The target is the Mu-like prophage protein gp16 from Desulfocurvibacter africanus.

Target sequence: MSTERRSLLAKIHVAKKQLGLSDDDYRTVLMEQFGQNSASYLTDGQLRKLVAHFRSLGWQDAPKARAKNDTHGRPSTLDSKRCDSRKRMMKKIEALLAEKGTDENGYIPWGYAASILKRQCGVERLEFASPEQLSGVIAALYRDAQRKGRETE

Starting minibinder: MSKEERIRRARRIYNRLENILVAFFIMLISLENVIDDIDDDDDGDGDGDGDGDDDALKKAIENLMDQLMIIADKIMKLMDATYDRKMSILAAQ

All structures and binding changes here come from computer predictions, and none has been measured.

## Step 1: L21M, E32S, D47N

When you put L21M, E32S and D47N into the binder, predicted affinity falls. Met21 rests against the target's His13, as leucine did, but Ser32 gives up glutamate's faint contact with the target's Arg6 and Ser7. Position 47 stays clear of the interface. A floppier side chain at 21 or the lost charge at 32 could be responsible. The starting design remains the current lead.

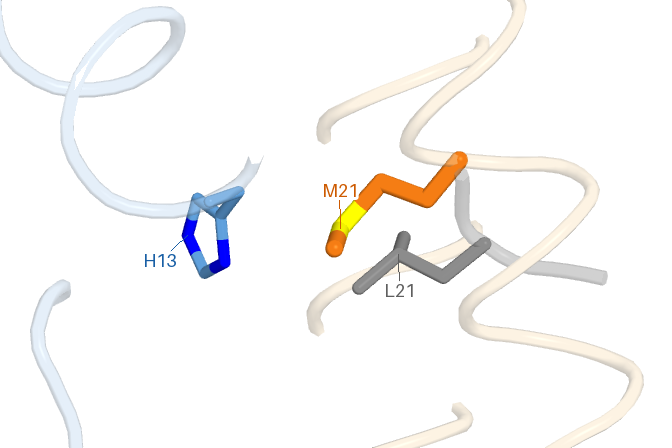
L21M beside the target's His13, with the old side chain in gray, the new one in orange and target residues in blue. Throughout, dashed lines are the polar contacts of just the one model drawn; a bond that most other predictions lack is treated as absent in the text.

## Step 2: L21V, D42A, Y83R

This step tests L21V, D42A and Y83R, which hurt predicted binding badly. The shorter Val21 no longer reaches the target's His13, and position 42 makes no lasting contact either way. Tyr83 lay against the target's Asp23 and Arg27 and hydrogen-bonded to Asp24. Arg83 forms a salt bridge with Asp23 but brings positive charge close to Arg27, and the binder's Lys86 loses its bridges to Asp23 and Asp24.

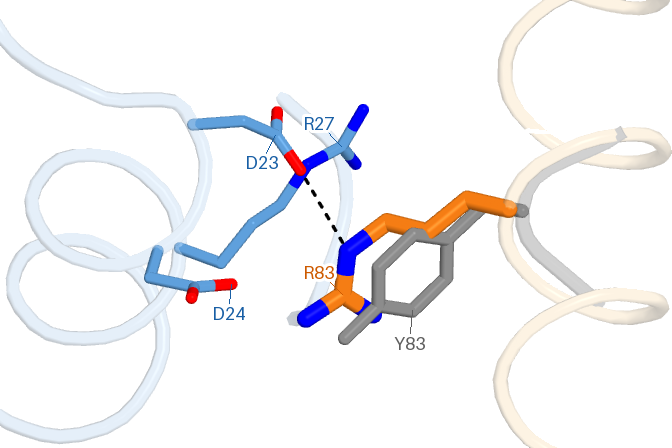
Y83R near the target's Asp23, Asp24 and Arg27, with the old binder laid onto the new pose.

## Step 3: F25A, D42N, M65L

Swap in F25A, D42N and M65L, and the binder is expected to bind much like the current lead. Phe25 covered the target's Leu9, Ala10 and His13, while alanine reaches only Ala10. Leu65 keeps methionine's contact with the target's Arg6, and Asn42 is uninvolved. As the binder shifts, its Glu32 and Glu62 form salt bridges with Arg6, perhaps offsetting the missing ring. These substitutions are not kept.

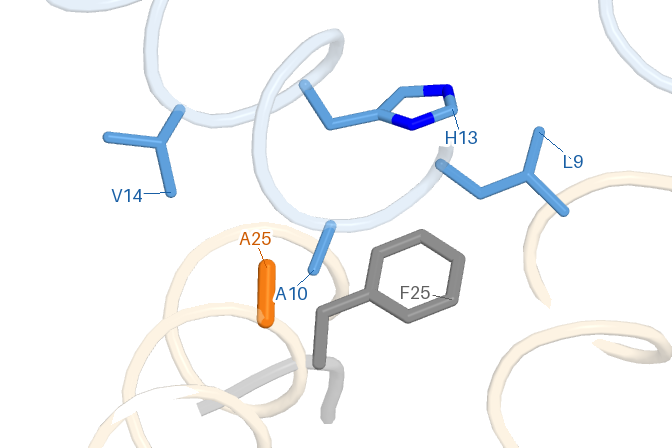
F25A facing the target's Leu9, Ala10, His13 and Val14.

## Step 4: L21T, L28H, M69Q

With L21T, L28H and M69Q, predicted binding worsens sharply. No reliable binding arrangement emerges, so only the old contacts can guide us. Leu21 lay against the target's His13, Leu28 against Arg6, and Met69 against Met1 and Arg6. Making all three more polar plausibly removes too much of the greasy surface that holds the proteins together.

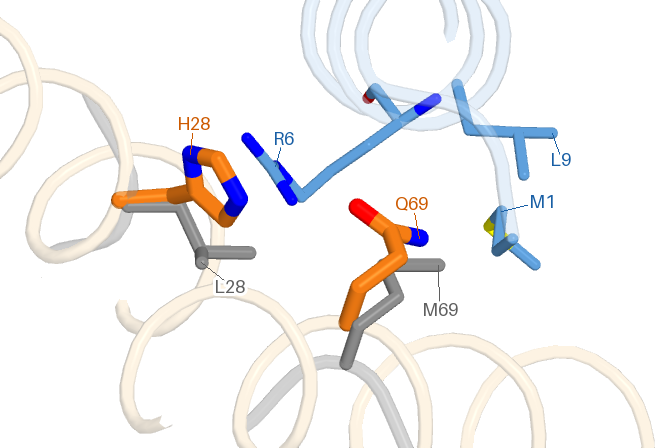
M69Q and L28H near the target's Met1, Arg6 and Leu9, with the variant laid onto the earlier pose.

## Step 5: V22I, E32K, D36E

Put in V22I, E32K and D36E, and modelled affinity drops. Ile22 preserves valine's contact with the target's Lys17, and position 36 stays out of reach. Lys32 loses the light touch on the target's Arg6 and Ser7, and the binder's Met65 also comes away from Arg6. Reversing a charge near that arginine is a reasonable suspect.

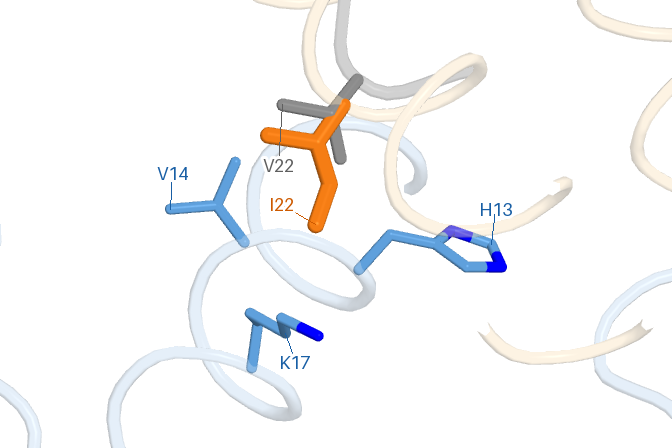
V22I beside the target's His13, Val14 and Lys17.

## Step 6: F25T, M69D, M87H

Next come F25T, M69D and M87H, which greatly weaken predicted binding. The complex cannot be placed with confidence. The binder's Met87 had no stable contact, but Phe25 and Met69 supplied nonpolar packing along the target's first helix. Since alanine at 25 was tolerated in step 3, losing the ring seems an incomplete explanation. Threonine's polarity or a partly buried charge at 69 may matter more.

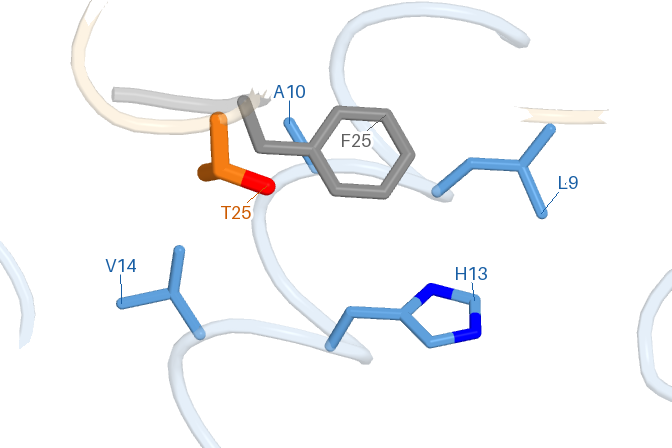
F25T near the target's Leu9, Ala10, His13 and Val14, with the variant laid onto the earlier pose.

## Step 7: Y14F, M65R, M79Q

Swap in Y14F, M65R and M79Q, and the model gives a far weaker binder. Its placement is too uncertain to read new contacts. Phe14 lacks the hydroxyl of Tyr14, which hydrogen-bonded to the target's Arg27, and Met79 only grazed that same residue. Arg65 puts a positive charge where methionine lay against the target's Arg6, so repulsion is another possible cause.

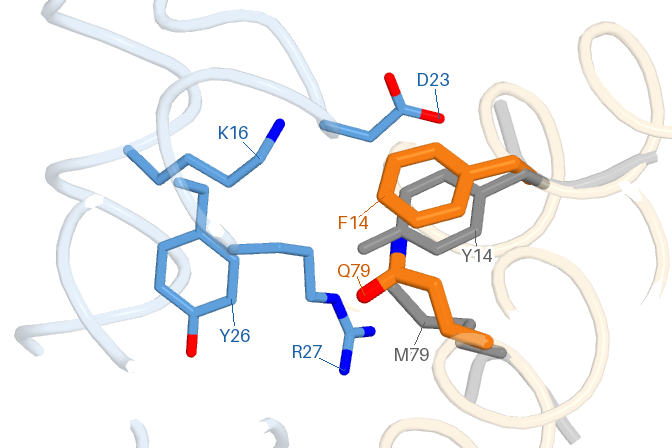
Y14F and M79Q near the target's Lys16, Asp23, Tyr26 and Arg27, with the variant laid onto the earlier pose.

## Step 8: L21S, M69L, K77Y

For L21S, M69L and K77Y, the prediction is much poorer binding. Leu69 retains methionine's contacts with the target's Met1 and Arg6, and position 77 remains off the interface. The clearest loss is at 21, where little serine cannot reach the target's His13. A new salt bridge from the binder's Glu62 to Arg6 apparently does not compensate.

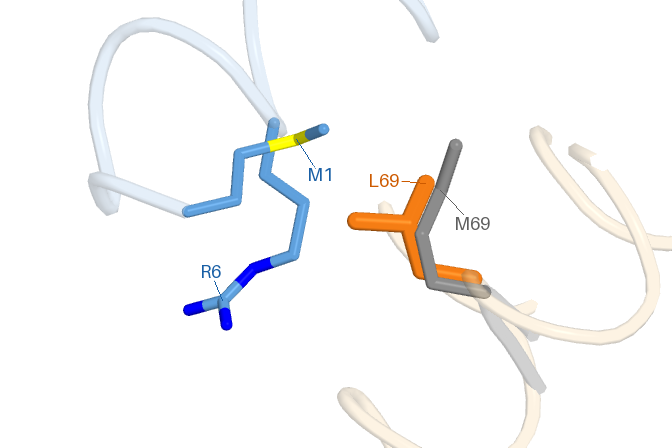
M69L beside the target's Met1 and Arg6, with the old binder laid onto the new pose.

## Step 9: L21Q, L28S, D80P

When L21Q, L28S and D80P go in, predicted affinity plunges. There is no dependable model of this complex. Polar side chains replace the leucines that met the target's His13 and Arg6. Proline removes Asp80's salt bridge to the target's Arg27 and its hydrogen bond to Ser38, and may also distort the binder's second helix.

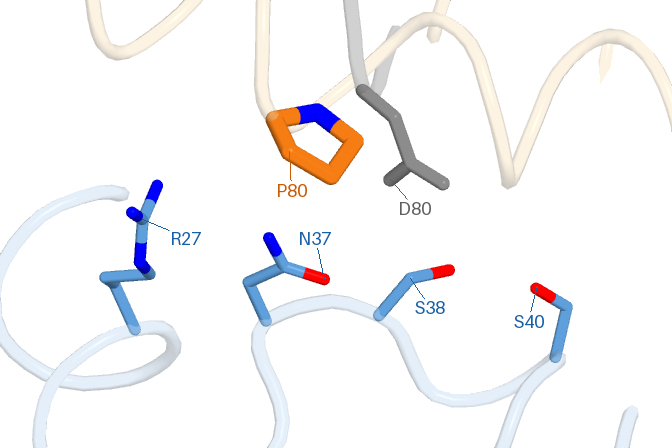
D80P near the target's Arg27, Asn37, Ser38 and Ser40.

## Step 10: N33D, M79K, Y83R

This step tries N33D, M79K and Y83R, which cut computed binding severely. Asp33, like the asparagine before it, finds no partner. Lys79 sits close to the target's Lys16 and Arg27, while Arg83 again pairs with Asp23 but crowds Arg27. The binder's Met76 also loses the target's His13. Adding positive charge beside these basic residues probably works against the design.

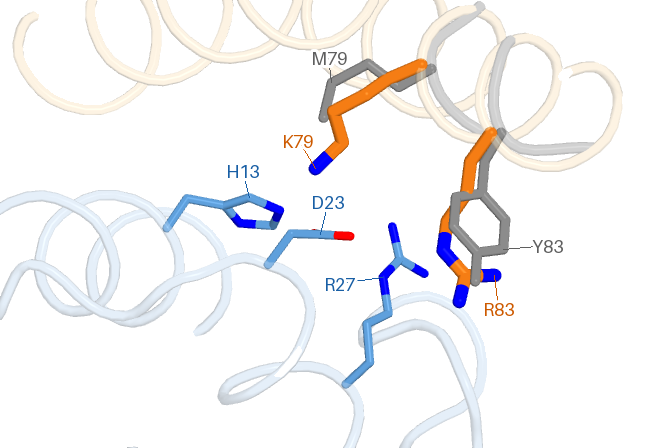
Y83R and M79K near the target's His13, Asp23 and Arg27, with the old binder laid onto the new pose.

## Step 11: E32R, D36Y, Y83S

Swap in E32R, D36Y and Y83S, and you get a binder predicted to be much weaker. Arg32 merely brushes the target's Thr3, while Tyr36 finds a new contact with its Arg66. Ser83 hydrogen-bonds to the target's Asp23 and Arg27 but lacks tyrosine's broad ring. Arg27 trades its salt bridge with the binder's Asp80 for one with Asp84 and loses its hydrogen bond to Tyr14, suggesting a disrupted network.

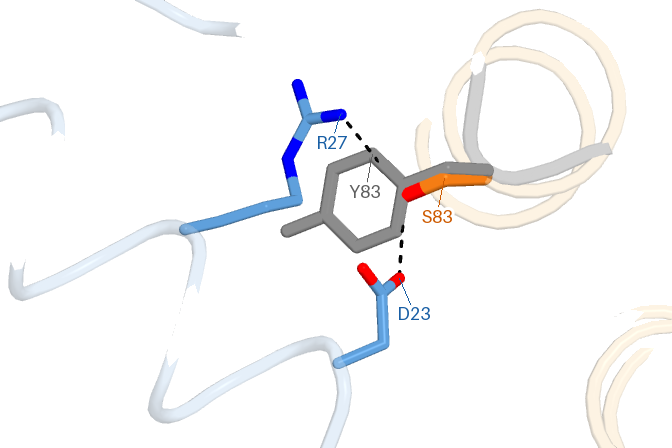
Y83S beside the target's Asp23 and Arg27, with the old binder laid onto the new pose.

## Step 12: E18Y, D40W, D45W

With E18Y, D40W and D45W, modelled binding declines steeply. Glu18 formed salt bridges with the target's Lys16 and Lys17. Tyr18 lies against those lysines and hydrogen-bonds to the target's backbone, but cannot balance their charge. Trp40 only skims the target's Arg66 and His72, and Trp45 makes no lasting contact, so the added bulk seems to offer little in return.

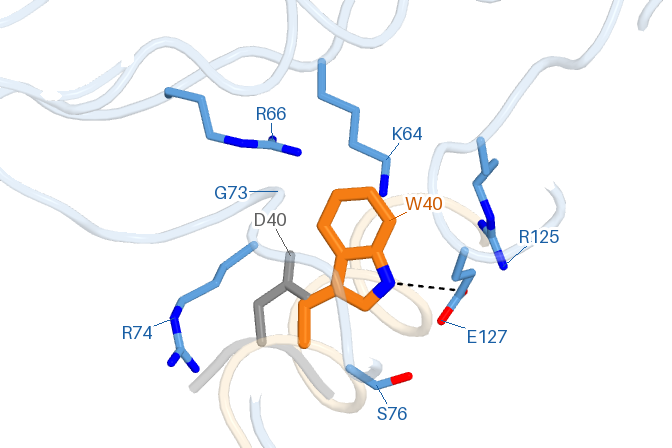
D40W among the target's Lys64, Arg66, Gly73, Arg74, Ser76, Arg125 and Glu127, with the old binder laid onto the new pose.

## Step 13: A23P, L57I, M65L

When you put in A23P, L57I and M65L, predicted affinity rises. Positions 23 and 57 stay off the interface, and Leu65 meets the target's Arg6 as methionine did. The binder settles differently: its Val22 gains the target's Val14, and its Glu32 bonds to Arg6 and Ser7, while its Leu28 and Tyr83 lose contacts.

Proline may reshape the first helix, but no substitution can be credited alone, and M65L also appeared in the neutral step 3. This variant becomes the current lead.

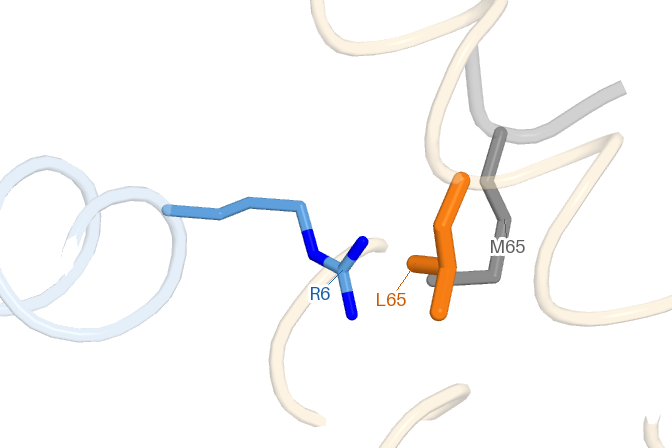
M65L beside the target's Arg6.

## Step 14: M27Q, L28V, I29L

Added to that design, M27Q, L28V and I29L help predicted binding. Leu28 had slipped out of contact, whereas Val28 nestles against the target's Arg6 and Ala10. Leu29 keeps isoleucine's contact with Ala10 and extends to the target's Lys11, while position 27 stays uninvolved. A closer nonpolar fit may outweigh the lost salt bridge between the binder's Asp66 and Arg6. All three substitutions join the current lead.

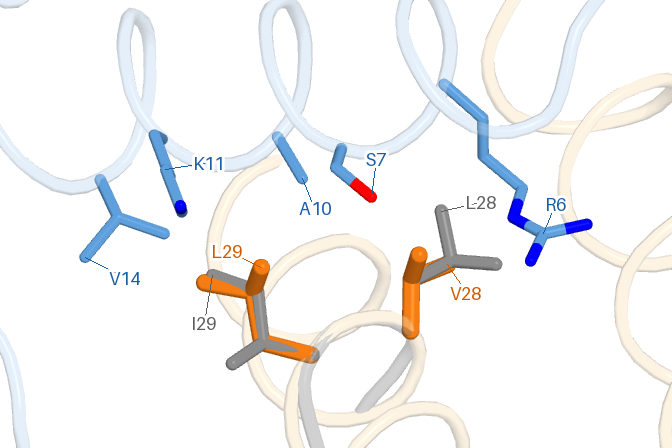
I29L and L28V near the target's Arg6, Ser7, Ala10, Lys11 and Val14, with the old binder laid onto the new pose.

## Step 15: N19D, F25M, E32D

Swap in N19D, F25M and E32D, and predicted binding stays about level with the current lead. Asp19 turns a hydrogen bond with the target's Lys17 into a salt bridge. Met25 keeps the target's Ala10 and His13 but loses Leu9, and the shorter Asp32 still pairs with Arg6 but lets go of Ser7. Gains and losses may cancel, and the set is not kept.

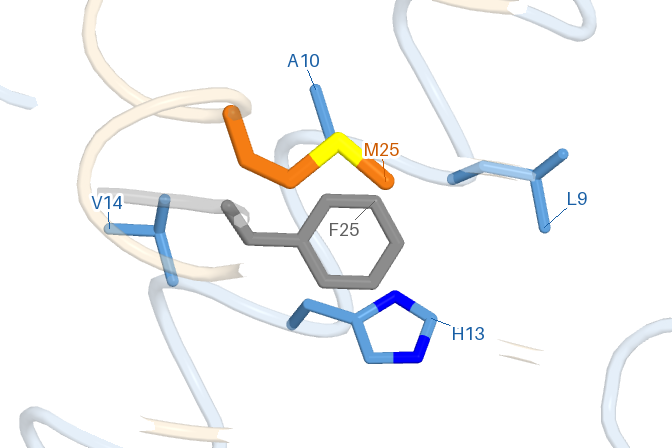
F25M facing the target's Leu9, Ala10, His13 and Val14.

## What this target wants

The best design comes from step 14 and carries A23P, M27Q, L28V, I29L, L57I and M65L. It has a confidently modelled interface and is predicted to bind better than the start.

Final sequence: MSKEERIRRARRIYNRLENILVPFFIQVLSLENVIDDIDDDDDGDGDGDGDGDDDAIKKAIENLLDQLMIIADKIMKLMDATYDRKMSILAAQ

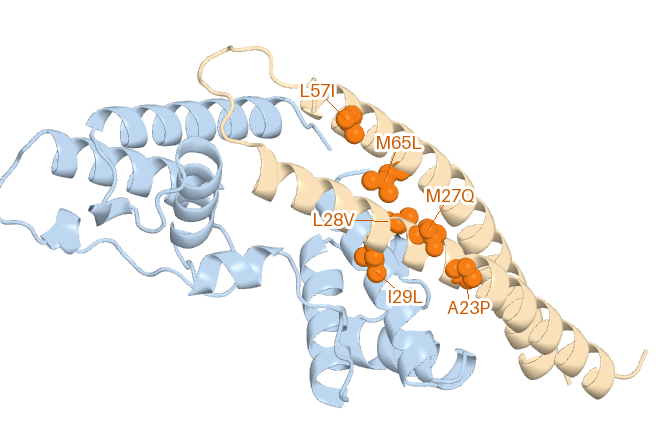
The final complex, with the target in pale blue, the binder in pale orange and side chains that differ from the start as orange spheres.

Because substitutions always came in groups, lessons about single positions are inferences. The predictions favor a nonpolar face along the target's first helix, built from the binder's Leu21, Val22, Phe25, Ile26, Val28, Leu29, Leu65, Met69 and Met76. Every variant that replaced Leu21 or Met69 fared worse, while position 25 tolerated alanine and methionine.

Around that face, they favor acids opposite the target's basic residues: Glu32 and Glu62 at Arg6, Glu18 at Lys16, and Asp80 at Arg27. The binder's Tyr14 and Tyr83 lie against Arg27, and its Lys86 pairs with the target's Asp23 and Asp24. Its Asp42, Asp43 and Asp45 also reach the target's Arg119, Arg147 and Arg143, though the value of that patch is unclear.

The predictions argue against polar side chains at binder positions 21, 28 and 69, positive charge at 32, 65, 79 and 83, and trading away the acid at 18 or 80.